Mutating a minibinder against methyl-coenzyme M reductase subunit D

The target was methyl-coenzyme M reductase subunit D from Euryarchaeota, and the starting design was a 65-residue minibinder.

Target: MTDAIYPQVRIVSARFLRPDTVEQLLNRLVQVGGIRRMSINGPSLPATVPYGPARGKPNPHPDRKAIRVGNQDVQLQVQVGTIILELEDESYIPAIGEAVDEVFAEKDFSCTVQQGRYMKTRPSMSDYARYGPDADREILGIVDPRRKDGPVIIQGTK

Starting design: SKQKYYDYMVEDAKEAKSKKEINEIARYYVIQYGFTDKDFDELQEIVKKNGLPPLPPYEVIYPDQ

The two are predicted to dock like this:
């Protein structure tokens, strides 16, 4: 069996998405099917306030909400500006585009959908140096997407 | 106006041990409190008035815009 090369798409929003919009979008994407992995990306929001008079207290930022995606609870830890999907094959791309268009139809801003190579498929040597020889592929975002819980959802920062 | 957050940022920056740390503090405040580029221009003026080194441009602090 030859190595499979799974296509990827990047959904880039012109604005950071509120948690309710993230929830709506991700659930619509899951309904399309064919998603092996999904990465939500944007600026990190730390769990506790690191500076100022509220230092040490839980971060009250409204974007730090838990959302529900299919059967998974996802605690948002970023302001979501970009979503990357790894797909079973290219046949899902038109339906992904339609799902995005439907979610953003009434918004006063847009998203773009681009095909490309955005996510790793294998740990690098620097990943092993950083995380050790026992680096969990799930932590690095390299897992079998046939989990019954739905696609693996990764949160990345810039 | 976000003046109190500019003042908090500056107070934290006065205790910072490096320009790198000052920039990290500024990035935190920009993200946490949703500073626009206009807000950031105001922050730069407060930084200057307090004798701190100028911050990098907004596009460097918050490149995901």
């Amino acid at each position: 069996m030859t190595d499979a090369i799974y296509p990827q798409v990047r959904i880039v929003s012109a604005r950071f998405l509120r948690p309710d919009t993230v929830e709506q979008l991700l659930n619509r994407l899951v309904q399309v099917g064919g998603i092996r992995r999904m990465s939500i990306n944007g600026p990190s929001l730390p769990a506790t306030v690191p500076y100022g008079p509220a230092r040490g207290k839980p971060n009250p930022h409204p974007d730090r909400k838990a959302i529900r995606v299919g059967n998974q609870d996802v605690q948002l830890q970023v302001q979501v500006g970009t979503i990357i999907l790894e797909l079973e094959d290219e046949s899902y791309i038109p339906a992904i585009g339609e799902a995005v268009d439907e979610v953003f139809a009434e918004k006063d801003f847009s998203c773009t959908v681009q095909q490309g190579r955005y996510m790793k498929t294998r740990p690098s040597m620097s990943d092993y140096a950083r995380y050790g020889p026992d680096a969990d592929r799930e932590i690095l975002g390299i897992v079998d997407p046939r989990r019954k819980d739905g696609p693996v959802i990764i949160q990345g920062t810039k | 106006s976000k003046q109190k957050y500019y003042d908090y940022m500056v107070e934290d920056a006065k205790e910072a041990k490096s320009k790198k740390e000052i920039n990290e503090i500024a990035r935190y405040y920009v993200i946490q409190y949703g500073f626009t580029d206009k807000d950031f221009d105001e922050l730069q003026e407060i930084v200057k008035k307090n004798g701190l080194p100028p911050l990098p441009p907004y596009e460097v602090i918050y490149p995901d815009q």

The binder gathered Y8 and D12 of helix 1 and I25, Y28 and Y29 of helix 2 around a proline-rich target loop bearing Y51. Binder I31 and Y62 lay against target P43, while R27 and Q32 supplied hydrogen bonds.

All structures, and every verdict on whether binding rose, fell or held, came from computation rather than measurement. Each mutant was built from and compared with the best design so far, called the reference. Mutations always name binder residues.

1. R27Q+Y29H+D64H. R27 had hydrogen-bonded to the backbone of target K158, Y29 had rested on target Y51, and loop residue D64 had grazed target F16 and K158. It seemed from the prediction that these mutations left affinity far lower. No reliable pose emerged. Glutamine's shorter reach or histidine's smaller ring at 29 may have cost a contact.

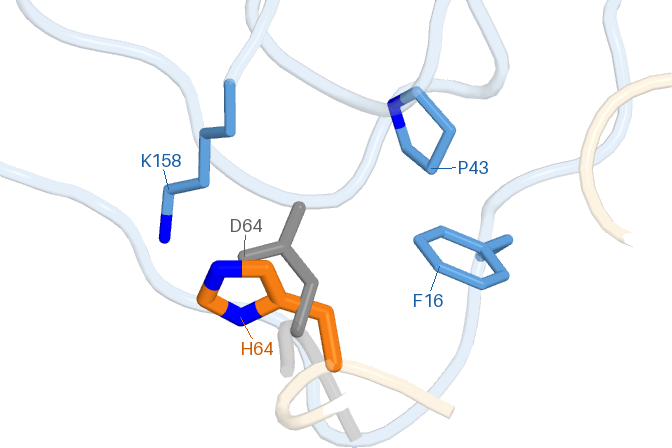
D64H overlaid on the reference pose near target F16, P43 and K158, with the old side chain gray, the new one orange and target residues blue. Dashes in these pictures mark polar contacts in a single prediction; the text follows the consensus of the predictions, so the two can differ.

2. Y28P+D64E. Y28 had packed against target P46, P50 and Y51, whereas D64 was peripheral. With both mutations in place, the binder was predicted to underperform the reference badly. Its placement was uncertain. Proline removed an aromatic ring and tends to disrupt helices, making it the likelier cause.

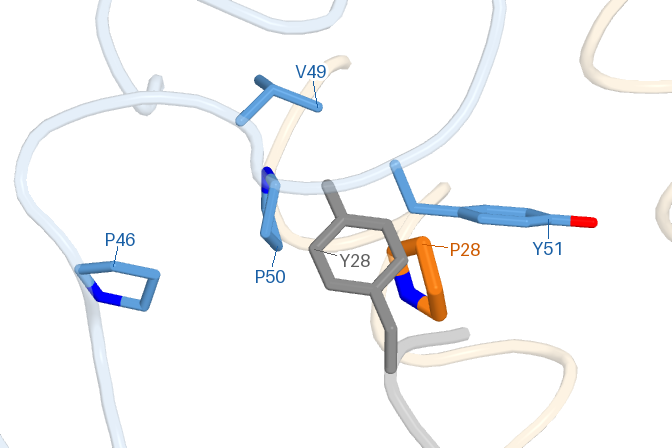
Y28P beside target P46, V49, P50 and Y51.

3. I25H+Y29W+D64A. I25 and Y29 had both leaned on target Y51, while D64 had made only glancing contact. Note: the combination was expected to weaken the complex greatly. No dependable arrangement was found. A polar histidine and a bulkier tryptophan may have spoiled the fit around Y51.

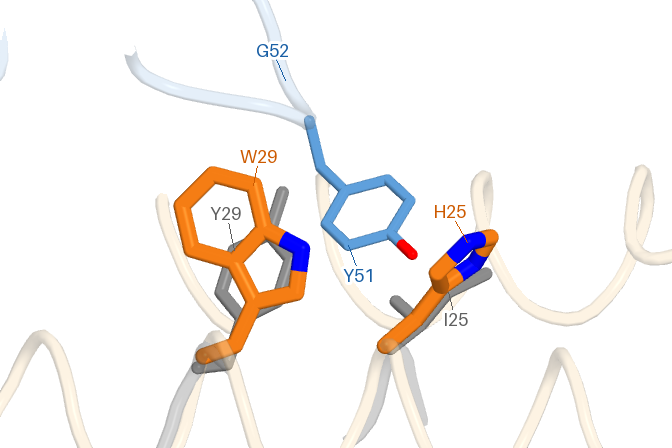
I25H+Y29W overlaid on the reference pose near target Y51 and G52.

4. D12E+Q32F+Y62I. D12 had engaged target Y51, the G52 backbone and, through a salt bridge, R55. Q32 had hydrogen-bonded to target N59, and loop residue Y62 had touched target F16 and P43 and hydrogen-bonded to Q79. Predicted affinity appeared to fall steeply. The pose was unresolved, and with three contact sites altered, the loss could not be assigned.

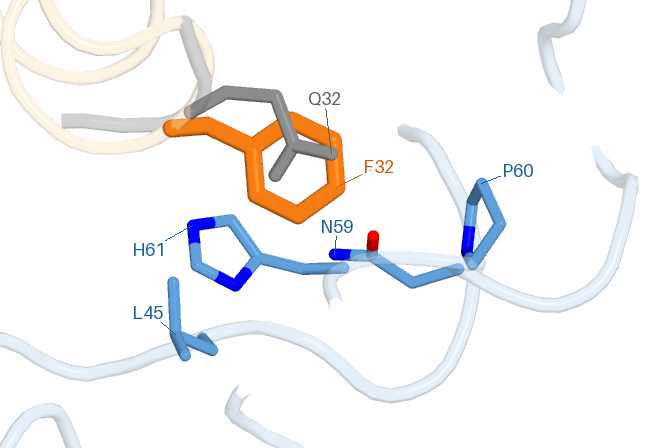
Q32F overlaid on the reference pose near target L45, N59, P60 and H61.

5. D12I+Y28T. D12 and Y28 had both met the target's Y51 loop, from different helices. Carrying these mutations, the binder fell far behind the reference in the prediction. It had no convincing pose. Isoleucine could not reproduce aspartate's polar bonds, and threonine probably covered too little of the loop.

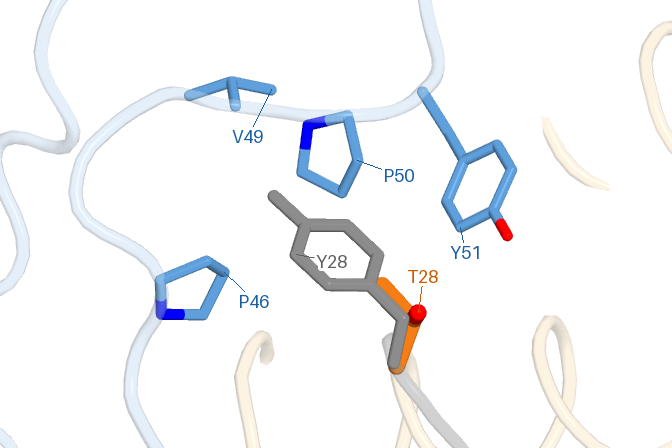
Y28T overlaid on the reference pose near target P46, V49, P50 and Y51.

6. Y29W+Q32L. Y29 had lain against target Y51, and Q32 had bonded to target N59. Note: a much weaker complex was expected. The binder could not be placed with confidence. Leucine lacked the amide for that hydrogen bond, and tryptophan may have been too large.

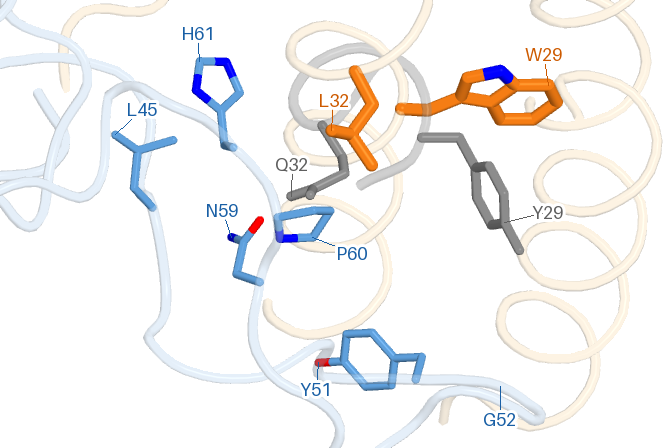
Y29W+Q32L near target Y51, G52, N59 and H61.

7. I25V+I31A. These helix 2 isoleucines had touched target Y51 and P43, respectively. It seemed that shortening both left computed affinity far lower. No trustworthy pose remained. Smaller side chains can leave gaps, so lost hydrophobic packing was a plausible cause.

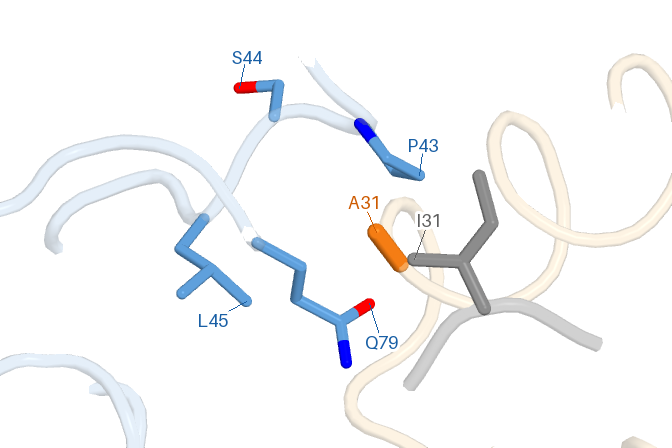
I31A beside target P43, S44, L45 and Q79.

8. Y29L+Y62V+D64F. Y29 had contacted target Y51, Y62 had met target F16, P43 and Q79, and D64 had skimmed the edge of the site. With these mutations, the modelled binder fared much worse than the reference. Its position was undetermined. Leucine offered no flat ring to Y51, and valine may have been too short at 62.

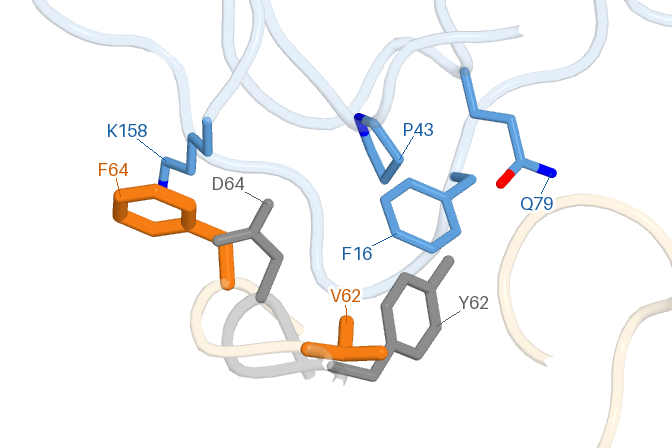
Y62V+D64F overlaid on the reference pose near target F16, P43, Q79 and K158.

9. I25L+Q32I. I25 had packed against target Y51, and Q32 had formed its bond to target N59. Note: this pair was expected to weaken the complex severely. No clear pose resulted. Position 32 again lost its polar group, although leucine's different branching at 25 could also have mattered.

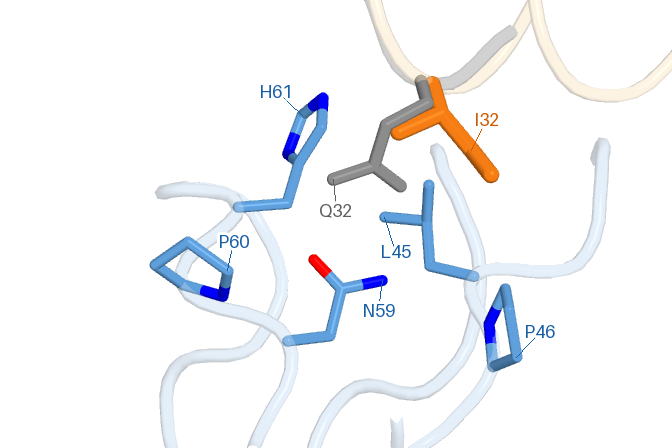
Q32I overlaid on the reference pose near target L45, N59, P60 and H61.

10. I25Y+Y28A+Y29L. All three original side chains had surrounded target Y51, with Y28 also reaching P46 and P50. The mutations appeared to reduce predicted affinity drastically. The model gave no credible placement. Removing two rings while adding bulk at 25 probably dismantled the surface that held Y51.

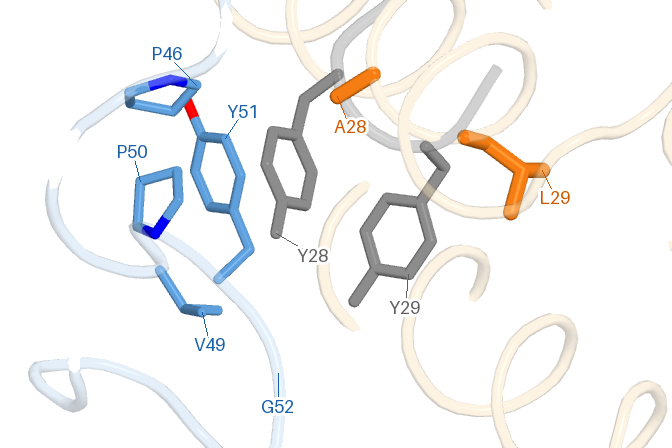
Y28A+Y29L overlaid on the reference pose near target P46, P50, Y51 and G52.

11. R27Y+D64R+Q65N. R27 had bonded to the backbone of target K158, while D64 and Q65, at the binder's tail, had brushed target F16. With this trio in place, the binder was computed to trail the reference by a wide margin. Its pose was unsettled. Losing the arginine's hydrogen bond, or bringing positive charge near K158, may have contributed.

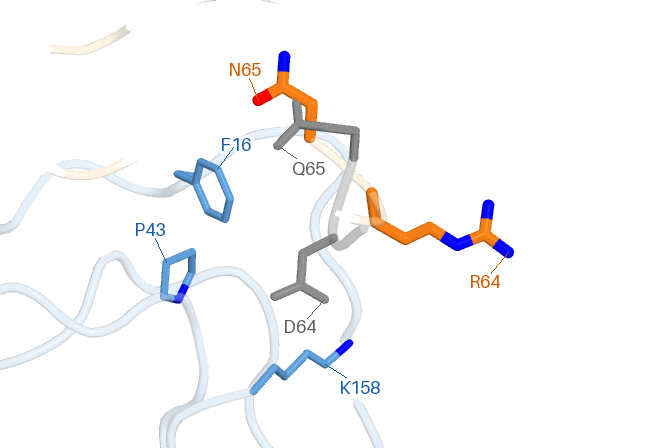
D64R+Q65N overlaid on the reference pose near target F16, P43 and K158.

12. Y28F+Y62L. Y28 had covered target P46, P50 and Y51, and Y62 had contacted target F16, P43 and Q79. Note: these mutations were expected to strengthen the complex greatly, and the mutant became the reference. F28 packed against target V49, P50 and Y51, while L62 only grazed P43. Binder Y29 gained a hydrogen bond to the target G52 backbone. Keeping the ring without its hydroxyl may have suited this nonpolar patch, though neither mutation was tested alone.

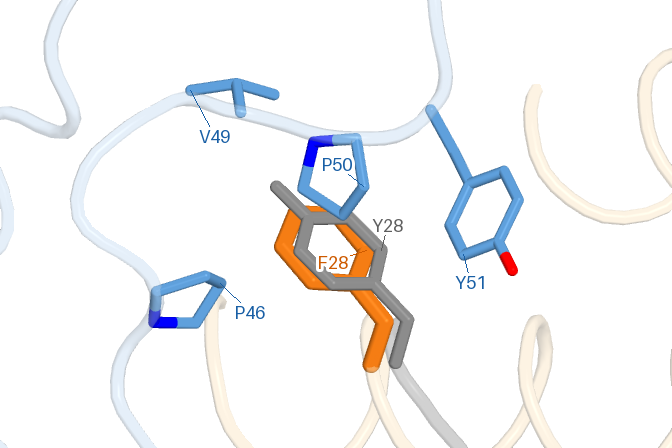
Y28F beside target P46, V49, P50 and Y51.

13. Q3E+I31V+G34E. I31 had rested on target P43, while Q3 in helix 1 and G34 in a loop had lacked lasting contacts. It seemed that the mutations left predicted affinity higher, and all three were carried forward. E3 made no stable contact, and V31 retained P43. E34 formed a salt bridge with target R18 and hydrogen bonds to H61 and Q79, despite the like charge of target D63 nearby. Binder Q65 settled against target F16 and G81. The new polar network was the likeliest, though unproven, source of the gain.

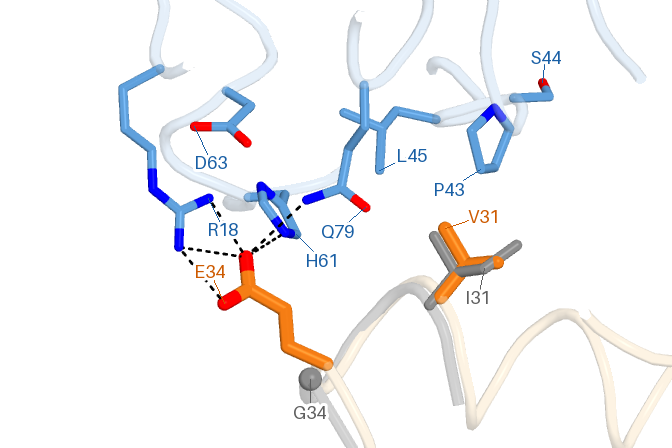
I31V+G34E near target R18, P43, H61, D63 and Q79.

14. Q32A+E34Q+L62V. In the new reference, Q32 had contacted target N59 and H61, E34 had bonded to target R18, H61 and Q79, and L62 had packed against target F16 and P43. With these mutations, the binder was predicted to do far worse than the reference. No reliable pose survived. Neutralizing position 34 ruled out its salt bridge, and both shortened side chains probably lost contacts.

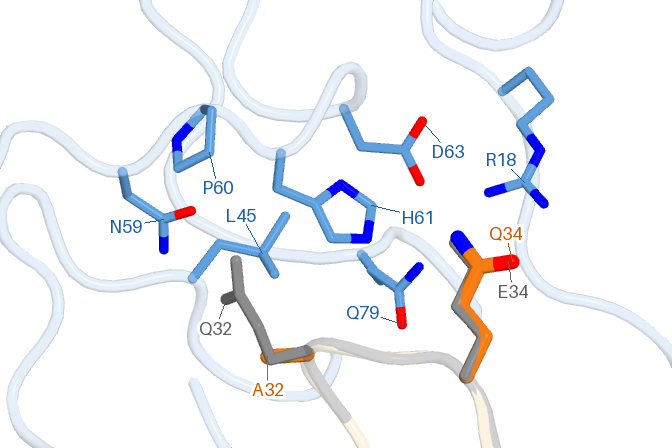
Q32A+E34Q overlaid on the reference pose near target R18, N59, H61 and Q79.

15. E34Y+Q65M. E34 had linked target R18, H61 and Q79. Q65 had lain against target F16 and G81, with a backbone hydrogen bond to T82. Note: the pair was expected to weaken the complex. Y34 merely packed against H61, while M65 kept F16 and G81 and added target K158 but lost the T82 bond. Nonpolar contact apparently could not replace the polar bonds.

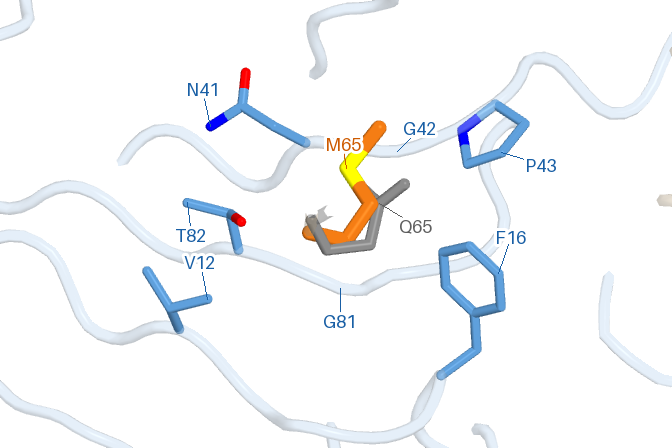
Q65M near target F16, P43, G81 and T82.

16. V31T+E34A+Q65E. V31 had touched target P43, E34 had bonded to target R18, H61 and Q79, and Q65 had met target F16, G81 and T82. Computed affinity appeared to drop sharply. T31 touched P43 and Q79, and binder P63 reached P43, but A34 and E65 held no persistent contacts. Losing both attachments probably outweighed those additions.

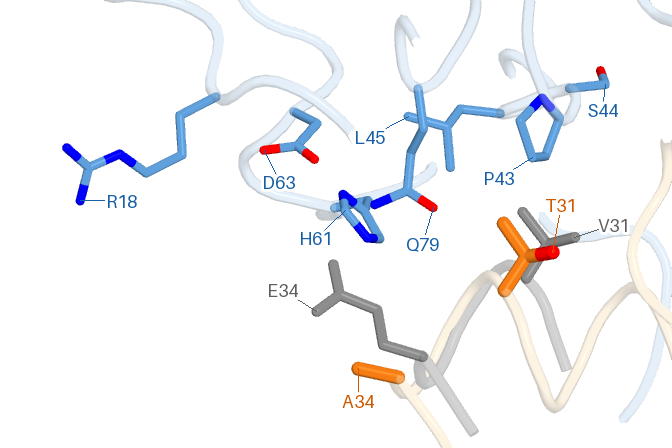
V31T+E34A near target R18, P43, H61 and Q79.

The best design overall was mutant 13, carrying Q3E+Y28F+I31V+G34E+Y62L. It was predicted to bind far better than the starting design, with a confidently modelled interface.

Final design: SKEKYYDYMVEDAKEAKSKKEINEIARFYVVQYEFTDKDFDELQEIVKKNGLPPLPPYEVILPDQ

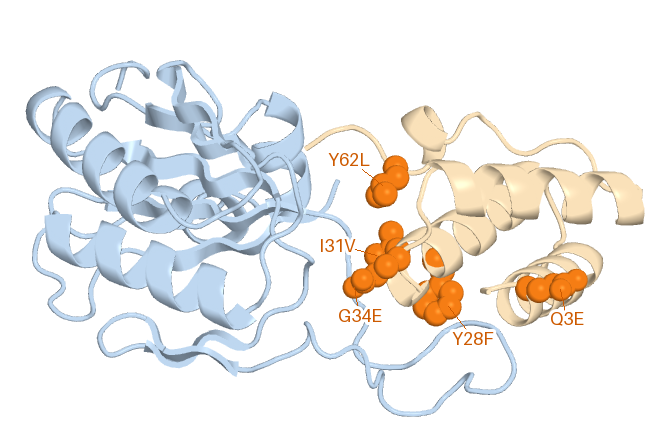
The whole final complex, with the target pale blue, the binder pale orange and side chains differing from the start as orange spheres.

Since mutations always came in groups, preferences at single positions remained inferences. Around the target's V49–P53 loop, the predictions favored a snug, largely aromatic surface of binder Y8, I25, F28 and Y29, with D12 and Y29 hydrogen-bonding to the target G52 backbone. Against target P43 and F16, they favored moderately sized hydrophobic side chains, binder V31 and L62, with Q65 alongside.

The favored polar contacts ran from binder R27 to the target K158 backbone, from Q32 to target N59, and from the carboxylate of E34 to target R18, H61 and Q79. The predictions argued against losing the ring at binder position 28, replacing I25 or Y29, making 32 nonpolar, removing the negative charge at 34, or placing valine or isoleucine at 62.